Nanobody mutations against an undecaprenyl-phosphate mannosyltransferase

A glutamate on a helix of the target, hydrogen-bonded to both backbone and side-chain atoms of a nanobody's CDR2 loop, marks this site. The target is an undecaprenyl-phosphate mannosyltransferase from Planctomycetota, or possibly one domain of it. All structures and outcomes here are computed predictions, untested by experiment.

Target sequence: MRILVAIPVYNEEQYVTGVLAEVGKYTKDILVVDDGSTDETPSLLARQPVDVVRHKRNRGYGRSIRDAIRWASCYGYDWLITMDCDEQHEPRSLPDFFEAIEKAGKEDGHGADIISGSRYLHCEACGGGELVPEDRREINKTVTGWVKETLGYEITDSFCGFKACRVSGLRKMQLDRDGYAIPLQFWVQAKSHGLKVDEVPIRLIYNDPNRSFGEKLDDPAHRIALYREVWENELSRTANMRENCMPADCVEEKVEADASQA

Starting nanobody: QVQLQESGGGLVQAGGSLRLSCAASGRIPSTTVFGWFRQAPGKEREFVAAVGWNSGSTYNADSVKGRFTISRDNAKNTVSLQMNSLKPEDTAVYYCAAITIDYGDDEETAYWGQGTQVTVSS

Predicted structure:
């Protein structure tokens, strides 16, 4: 079983060396997707024993995720773990993901296909003290509710960037949003392909308590409305694909077997 | 570029009604949310209501819940705010806003109208 750890970065000169040193304690299969960094990040990466995909300019978080999926697929990995370039405490969750991957077992339809980290799953070591901006908590709670109500997934943290996914499951998805709205697309796509989800708790490390989008429009209700628009567009897109694609005609094995289907 | 033009403001007595309209021109991406914001003298700009351009889903601030109704008309490229049971506290300049994300583009862009005055006399 081959597992890739992929880390999207953009201007992470403060953290990248320390994060890679900590991840390196658990695995040697490391990809960094450098999303066009303009600080010291590229020169720091040049000294690291990791594979690097480098964008010529900032292309967005979702594009970095898509490139990581392509890399994992092209080099024959069975699982892709994505994680943010945070302080070293977050990499200490990697053993929990490896254990959950082992528990998921071979791809036989019985085990999980997605192991999603959660910053909000109850954990004595994870609780207390840390400050999460109220607007981010409200938005995440709302979107997580949509995932439960519409898709039936029992998850607690829909925006967590720390996930392990079967590469075979990811290849079924059409993840083509380049920005930070890609998790909304991800969950809809996961459900549309019947992927099974499990959760692991992760430690809450929050380095940017004042981050907001656009500042001119940081009212949570307006941001929730924007995310609802993204969500509804994705639901409509996947519903149209299911209605136009009968199960037998959409089986990838028929296409591989030179079926006359498009 | 999305361009926004508000209309329908004016003077009204408390308990009265007004309907604001926002005409959008230019290219409107499918992932667009229209909103109304207001700014009273000496106060910060505050959220009033929003509607998803494609979905039609609506959202209201608590202060206007049950009194204001936002709607959109995709055929006319307009967004409207029906304001009923108006109070003197609703006196403000009302701004139409659009947040757009083009499909495949990761940048959000906010566009604002020039504003229209609503004055509610007691």
């Amino acid at each position: 079983m081959r597992i890739l750890v992929a880390i999207p970065v953009y201007n992470e000169e403060q953290y990248v060396t320390g994060v890679l040193a900590e991840v390196g304690k658990y695995t040697k299969d490391i990809l960094v997707v450098d999303d066009g960094s303009t600080d010291e990040t590229p020169s720091l990466l040049a000294r690291q024993p990791v594979d690097v995909v480098r964008h010529k300019r900032n292309r967005g978080y979702g594009r970095s995720i898509r490139d990581a999926i392509r890399w994992a697929s092209c080099y024959g990995y069975d699982w892709l773990i994505t994680m943010d370039c945070d302080e070293q405490h977050e990499p200490r969750s990697l053993p929990d993901f490896f254990e959950a991957i082992e528990k998921a077992g071979k791809e036989d339809g019985h085990g999980a296909d997605i192991i999603s980290g959660s910053r909000y799953l109850h954990c004595e070591a994870c609780g207390g003290g840390e400050l999460v901006p109220e607007d981010r908590r409200e938005i995440n709670k709302t979107v997580t509710g949509w995932v439960k109500e519409t898709l039936g997934y029992e998850i607690t943290d829909s925006f967590c960037g720390f996930k392990a996914c079967r590469v075979s499951g990811l290849r079924k998805m059409q993840l083509d949003r380049d920005g930070y709205a890609i998790p909304l697309q991800f969950w809809v796509q996961a459900k549309s392909h019947g992927l099974k989800v499990d959760e692991v708790p992760i430690r809450l490390i929050y380095n940017d308590p004042n981050r907001s989008f656009g500042e001119k429009l940081d009212d949570p209700a307006h941001r929730i409305a924007l995310y609802r628009e993204v969500w509804e567009n994705e639901l409509s897109r996947t519903a149209n694909m299911r209605e136009n694609c009968m199960p037998a005609d959409c089986v990838e094995e028929k296409v591989e077997a030179d079926a006359s289907q498009a | 570029q999305v361009q926004l033009q508000e209309s329908g403001g004016g003077l009204v007595q408390a308990g009265g009604s007004l309907r604001l309209s926002c005409a959008a021109s230019g290219r409107i991406p499918s992932t667009t949310v229209f909103g109304w914001f207001r700014q009273a003298p000496g106060k910060e700009r505050e959220f009033v209501a929003a509607v998803g351009w494609n979905s039609g889903s609506t959202y209201n601030a608590d202060s206007v819940k049950g009194r204001f109704t936002i709607s959109r008309d995709n055929a006319k490229n307009t967004v409207s705010l029906q304001m009923n049971s108006l109070k003197p506290e609703d006196t403000a300049v009302y701004y139409c806003a659009a947040i757009t994300i083009d499909y495949g583009d990761d940048e959000e862009t906010a566009y604002w109208g020039q504003g229209t005055q609503v004055t509610v006399s007691s």

Numbering runs sequentially along each chain. Every mutant is made from the current lead, initially the starting nanobody, and compared with it.

Q: The nanobody's Ser55, in CDR2, hydrogen-bonds to target Glu229 through backbone and side chain and rests against Glu232. What does S55D do?

A: The mutant ranks lower and is dropped. The model finds no reliable pose, probably because the new carboxylate is repelled by the glutamates.

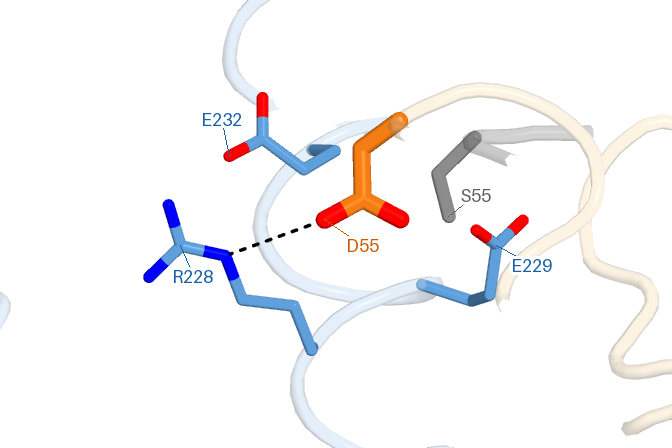
S55D near target Arg228, Glu229 and Glu232, with the old side chain gray, the new one orange and target residues blue. The close-ups each come from a single predicted structure, whose polar contacts are dashed; the text counts only contacts that most of the models share.

Q: Ala50, in CDR2, only grazes target Ala225. How does A50P fare?

A: It is predicted to be severely damaging and is discarded. No dependable pose emerges. Proline lacks a backbone NH and may distort the strand supporting the loop.

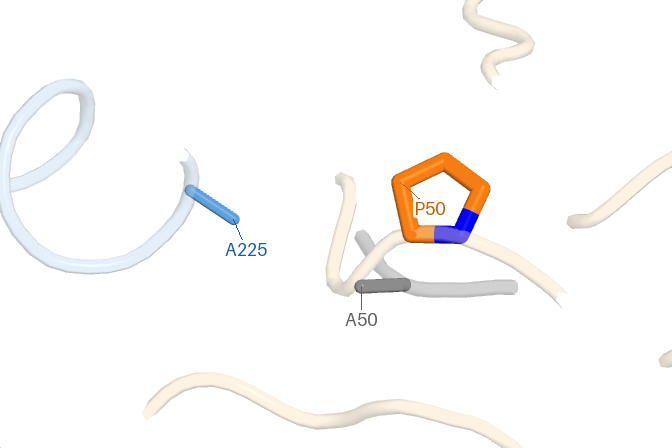
A50P, overlaid on the earlier design's pose, beside target Ala225.

Q: Asn54, in CDR2, hydrogen-bonds to target Asn233 and, through its backbone, to Glu229. What follows from N54G?

A: The mutant is more likely to bind, by the model, and becomes the current lead. Gly54 keeps the backbone bond to Glu229 but not the bond to Asn233. The nanobody's Thr31 now packs on Asn233 instead of bonding to it, and its Asp106 bonds to the backbone of target Tyr180. Glycine may let the loop turn with less strain.

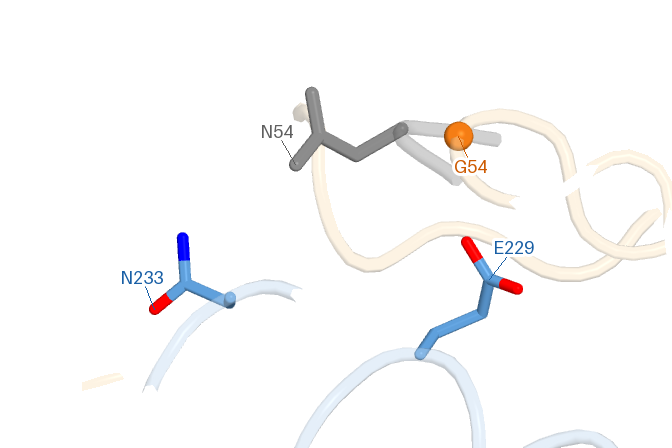
N54G with target Glu229 and Asn233.

Q: Asp102, in CDR3, makes only glancing contact with target Arg177. What is the effect of D102E?

A: It is predicted to be advantageous and joins N54G in the current lead. The longer acid still just brushes Arg177, so its own contacts do not explain the gain. Neighboring shifts may contribute: Thr31 gains a hydrogen bond to Arg177 and packs on target Val230, while the nanobody's Val33 meets Glu229.

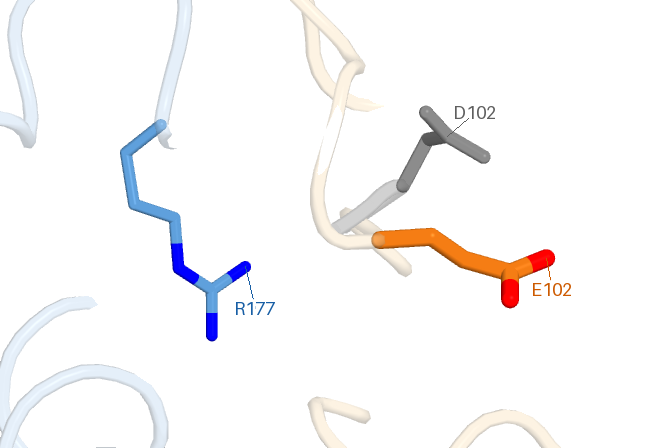
D102E beside target Arg177.

Q: Tyr103, in CDR3, lies against target Asp176, Arg177, Asn233 and Arg237 and hydrogen-bonds to Asn233 and Glu234. How does Y103F compare?

A: It ranks lower, so tyrosine stays. The ring still packs on Asp176, Arg177 and Arg237, but the hydrogen bonds disappear, suggesting that this polar patch favors a hydroxyl.

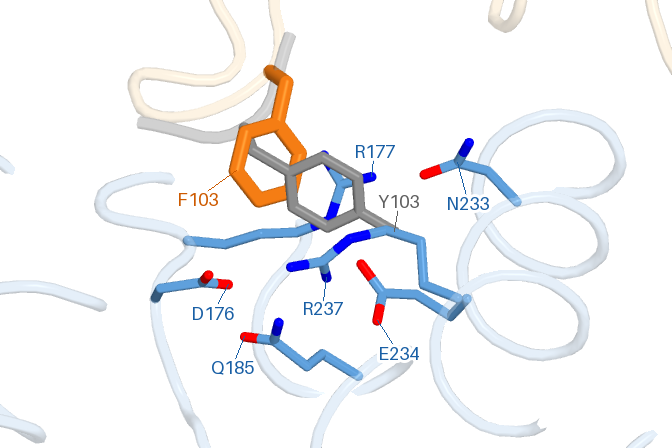
Y103F among target Asp176, Arg177, Gln185, Asn233, Glu234 and Arg237.

Q: Ile101, in CDR3, packs on target Leu226, and its backbone bonds to Arg177. What happens with I101T?

A: The mutant is far less likely to bind, by the model, and is set aside. It cannot be placed with confidence. Smaller, more polar threonine presumably covers the greasy leucine poorly.

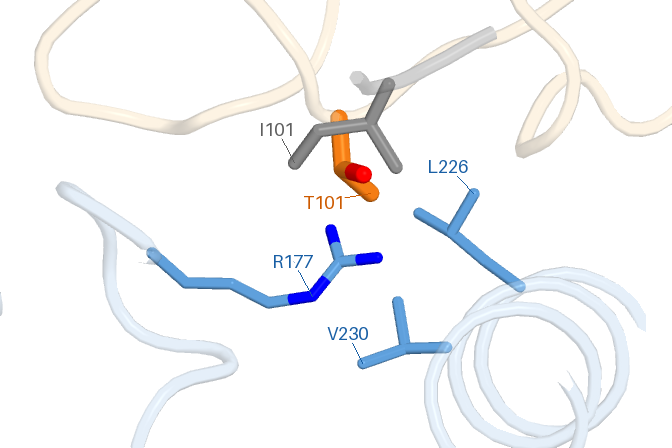
I101T with target Arg177, Leu226 and Val230.

Q: Gly52, in CDR2, sits just within reach of target Glu229. What does G52N do?

A: It ranks far lower and is not kept. The pose becomes uncertain. A side chain here may crowd the target helix or disturb the loop's shape.

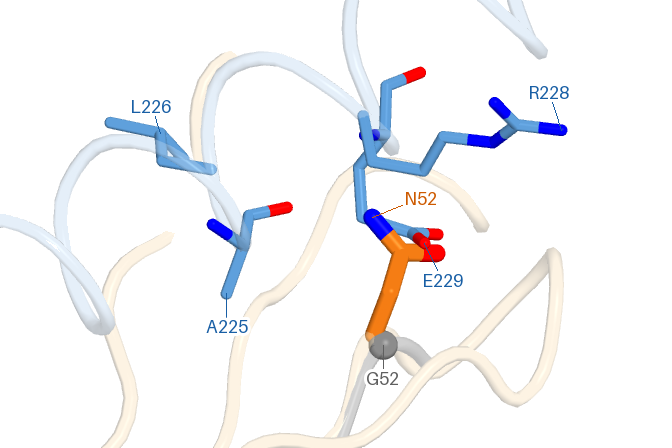
G52N, overlaid on the earlier design's pose, near target Ala225, Leu226, Arg228 and Glu229.

Q: At the same glycine, with its faint contact to Glu229, how does G52D fare?

A: This too is predicted to be severely damaging, and glycine remains. The nanobody adopts a different pose, with Asp52 hydrogen-bonded to target Tyr180. Both substitutions fit a shortage of room in the original pose, and aspartate may add repulsion from Glu229.

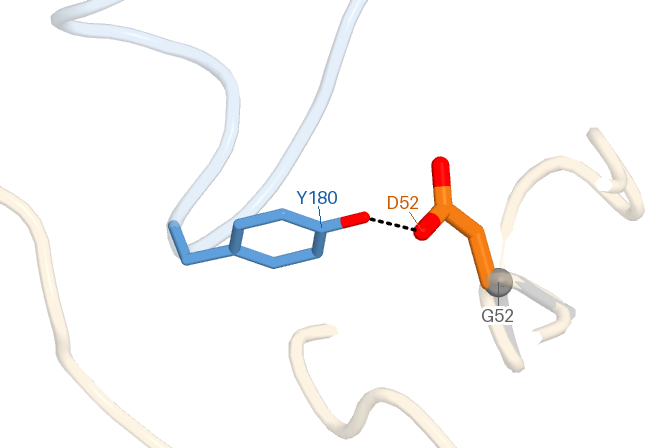
G52D and target Tyr180, with the old binder overlaid on the new pose.

Q: In the current lead, carrying N54G+D102E, Ser55 still bonds to target Glu229 through backbone and side chain. What does S55D do in this background?

A: The mutant ranks much lower and is dropped. Again there is no trustworthy pose, consistent with an acid displacing a hydrogen-bond donor beside a carboxylate.

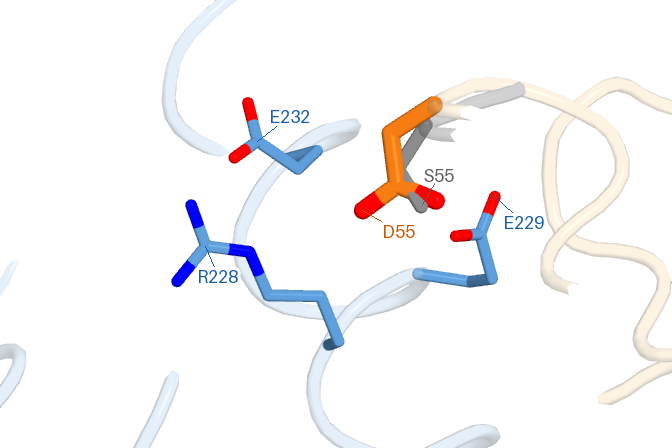
S55D, overlaid on the earlier design's pose, near target Arg228, Glu229 and Glu232.

Q: Tyr103 supplies both ring packing and hydrogen bonds to target Asn233 and Glu234. What comes of Y103G?

A: Binding is less likely, by the model, and the current lead stands. Gly103 makes only a backbone bond to Arg177. The nanobody's Gly104 gains backbone bonds to target Asp178 and Gly179, and Asp106 forms a salt bridge with Arg177, which may partly offset the missing ring and hydroxyl.

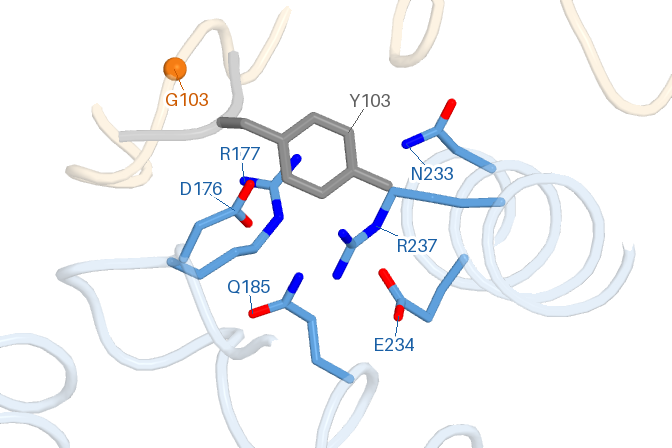
Y103G among target Asp176, Arg177, Gln185, Asn233, Glu234 and Arg237.

Q: Thr31, in CDR1, hydrogen-bonds to target Arg177 and Asn233 and touches Glu229 and Val230. How does T31L fare?

A: The prediction is one of heavy damage, so threonine is retained. Leucine packs on Glu229, Val230 and Asn233 without hydrogen bonds, and Ile101 loses its backbone bond to Arg177. A larger nonpolar group seems ill suited to this mostly polar spot.

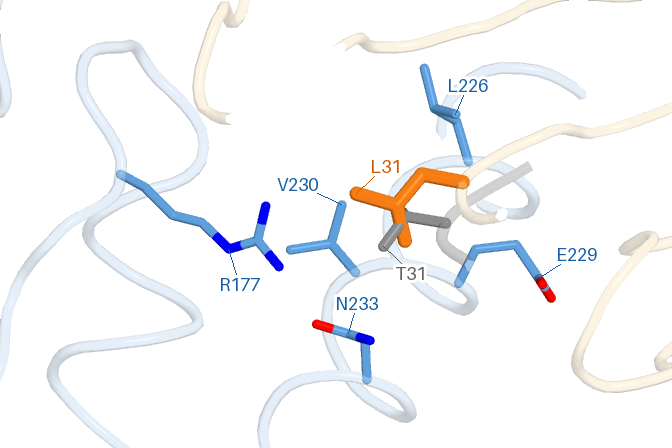
T31L with target Arg177, Leu226, Glu229, Val230 and Asn233.

Q: Asp106, in CDR3, rests against target Arg59 and Asp178. What is the result of D106T?

A: It is predicted to be tolerated, ranking about level, and is not carried forward. Threonine touches target Arg59 and Gly60, so the charge appears dispensable in this background.

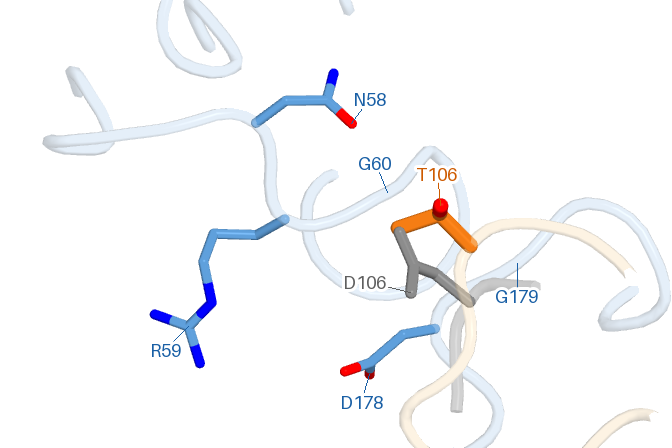
D106T near target Asn58, Arg59, Gly60, Asp178 and Gly179.

Q: Tyr59, in CDR2, covers target Ile224 and Ala225. What does Y59H do?

A: The mutant ranks below the current lead and is discarded. Histidine touches the same residues, but its smaller, more polar ring probably shields this hydrophobic surface less well.

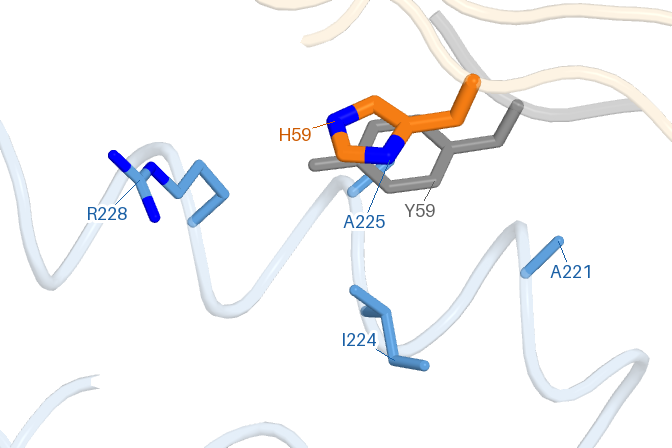
Y59H with target Ala221, Ile224, Ala225 and Arg228.

Q: Thr31 bonds to target Arg177 and Asn233 while packing on Glu229 and Val230. How does T31W compare?

A: It is much less likely to bind, by the model, and is not adopted. Tryptophan lies against Glu229 and Asn233, without threonine's hydrogen bonds or its contact with Val230. As with leucine, bulk and lost polarity are plausible causes.

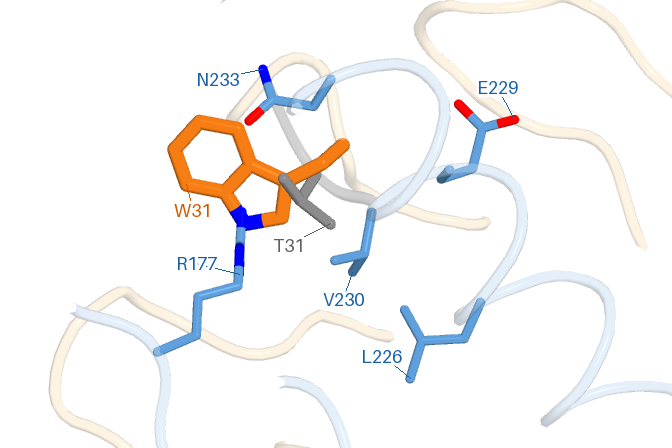
T31W with target Arg177, Leu226, Glu229, Val230 and Asn233.

Q: Asp105, in CDR3, pairs backbone to backbone with target Asp178. What follows from D105S?

A: The mutant ranks higher and becomes the current lead. Ser105 only skims target Gly179, but Ile101 now packs on Val230, and Tyr103 bonds to Asp176 and Gln185 in place of Glu234. Thr31 and Ile101 both lose their bonds to Arg177. Removing a negative charge near Asp178 may let CDR3 settle more favorably.

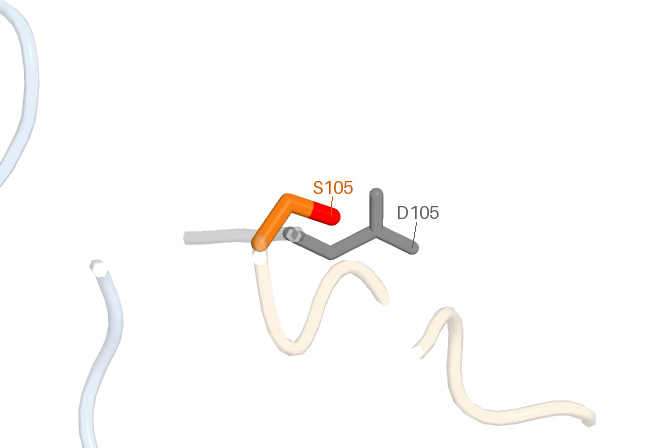
D105S, with no target residue close enough to be drawn.

The best design overall carries N54G+D102E+D105S. It ranks far above the starting nanobody, and its interface is predicted with confidence.

Final nanobody: QVQLQESGGGLVQAGGSLRLSCAASGRIPSTTVFGWFRQAPGKEREFVAAVGWGSGSTYNADSVKGRFTISRDNAKNTVSLQMNSLKPEDTAVYYCAAITIEYGSDEETAYWGQGTQVTVSS

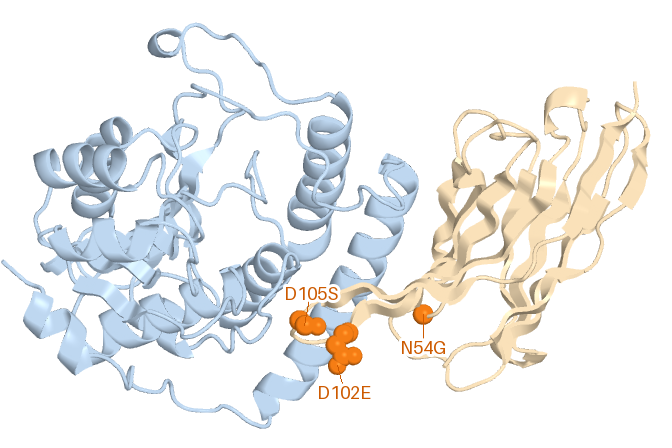
The final complex, with the target pale blue, the nanobody pale orange and the side chains that differ from the start as orange spheres.

Against this target, the predictions favor a compact CDR2 around the target's Glu229: glycine at nanobody positions 52 and 54, and serine donating hydrogen bonds at 55. The hydrophobic surface of target Leu217, Ile224, Ala225, Leu226 and Val230 is covered by the nanobody's Val33, Phe37, Tyr59, Ile99 and Ile101, with Phe47 alongside on Ala221 and His222. Of these, only 59 and 101 are tested, and both prefer their larger, less polar residue.

In CDR3, the model favors tyrosine at 103, offering a ring and hydroxyl to the polar patch around target Asp176, Gln185 and Arg237. It prefers glutamate to aspartate at 102 and serine to aspartate at 105, while 106 accepts threonine in the background tested. In CDR1, threonine at 31 is favored even though its hydrogen bonds are absent from the final design, which points to size. The predictions argue against bulk at 31, proline at 50, asparagine or aspartate at 52, and a negative charge at 55, beside the target's glutamates.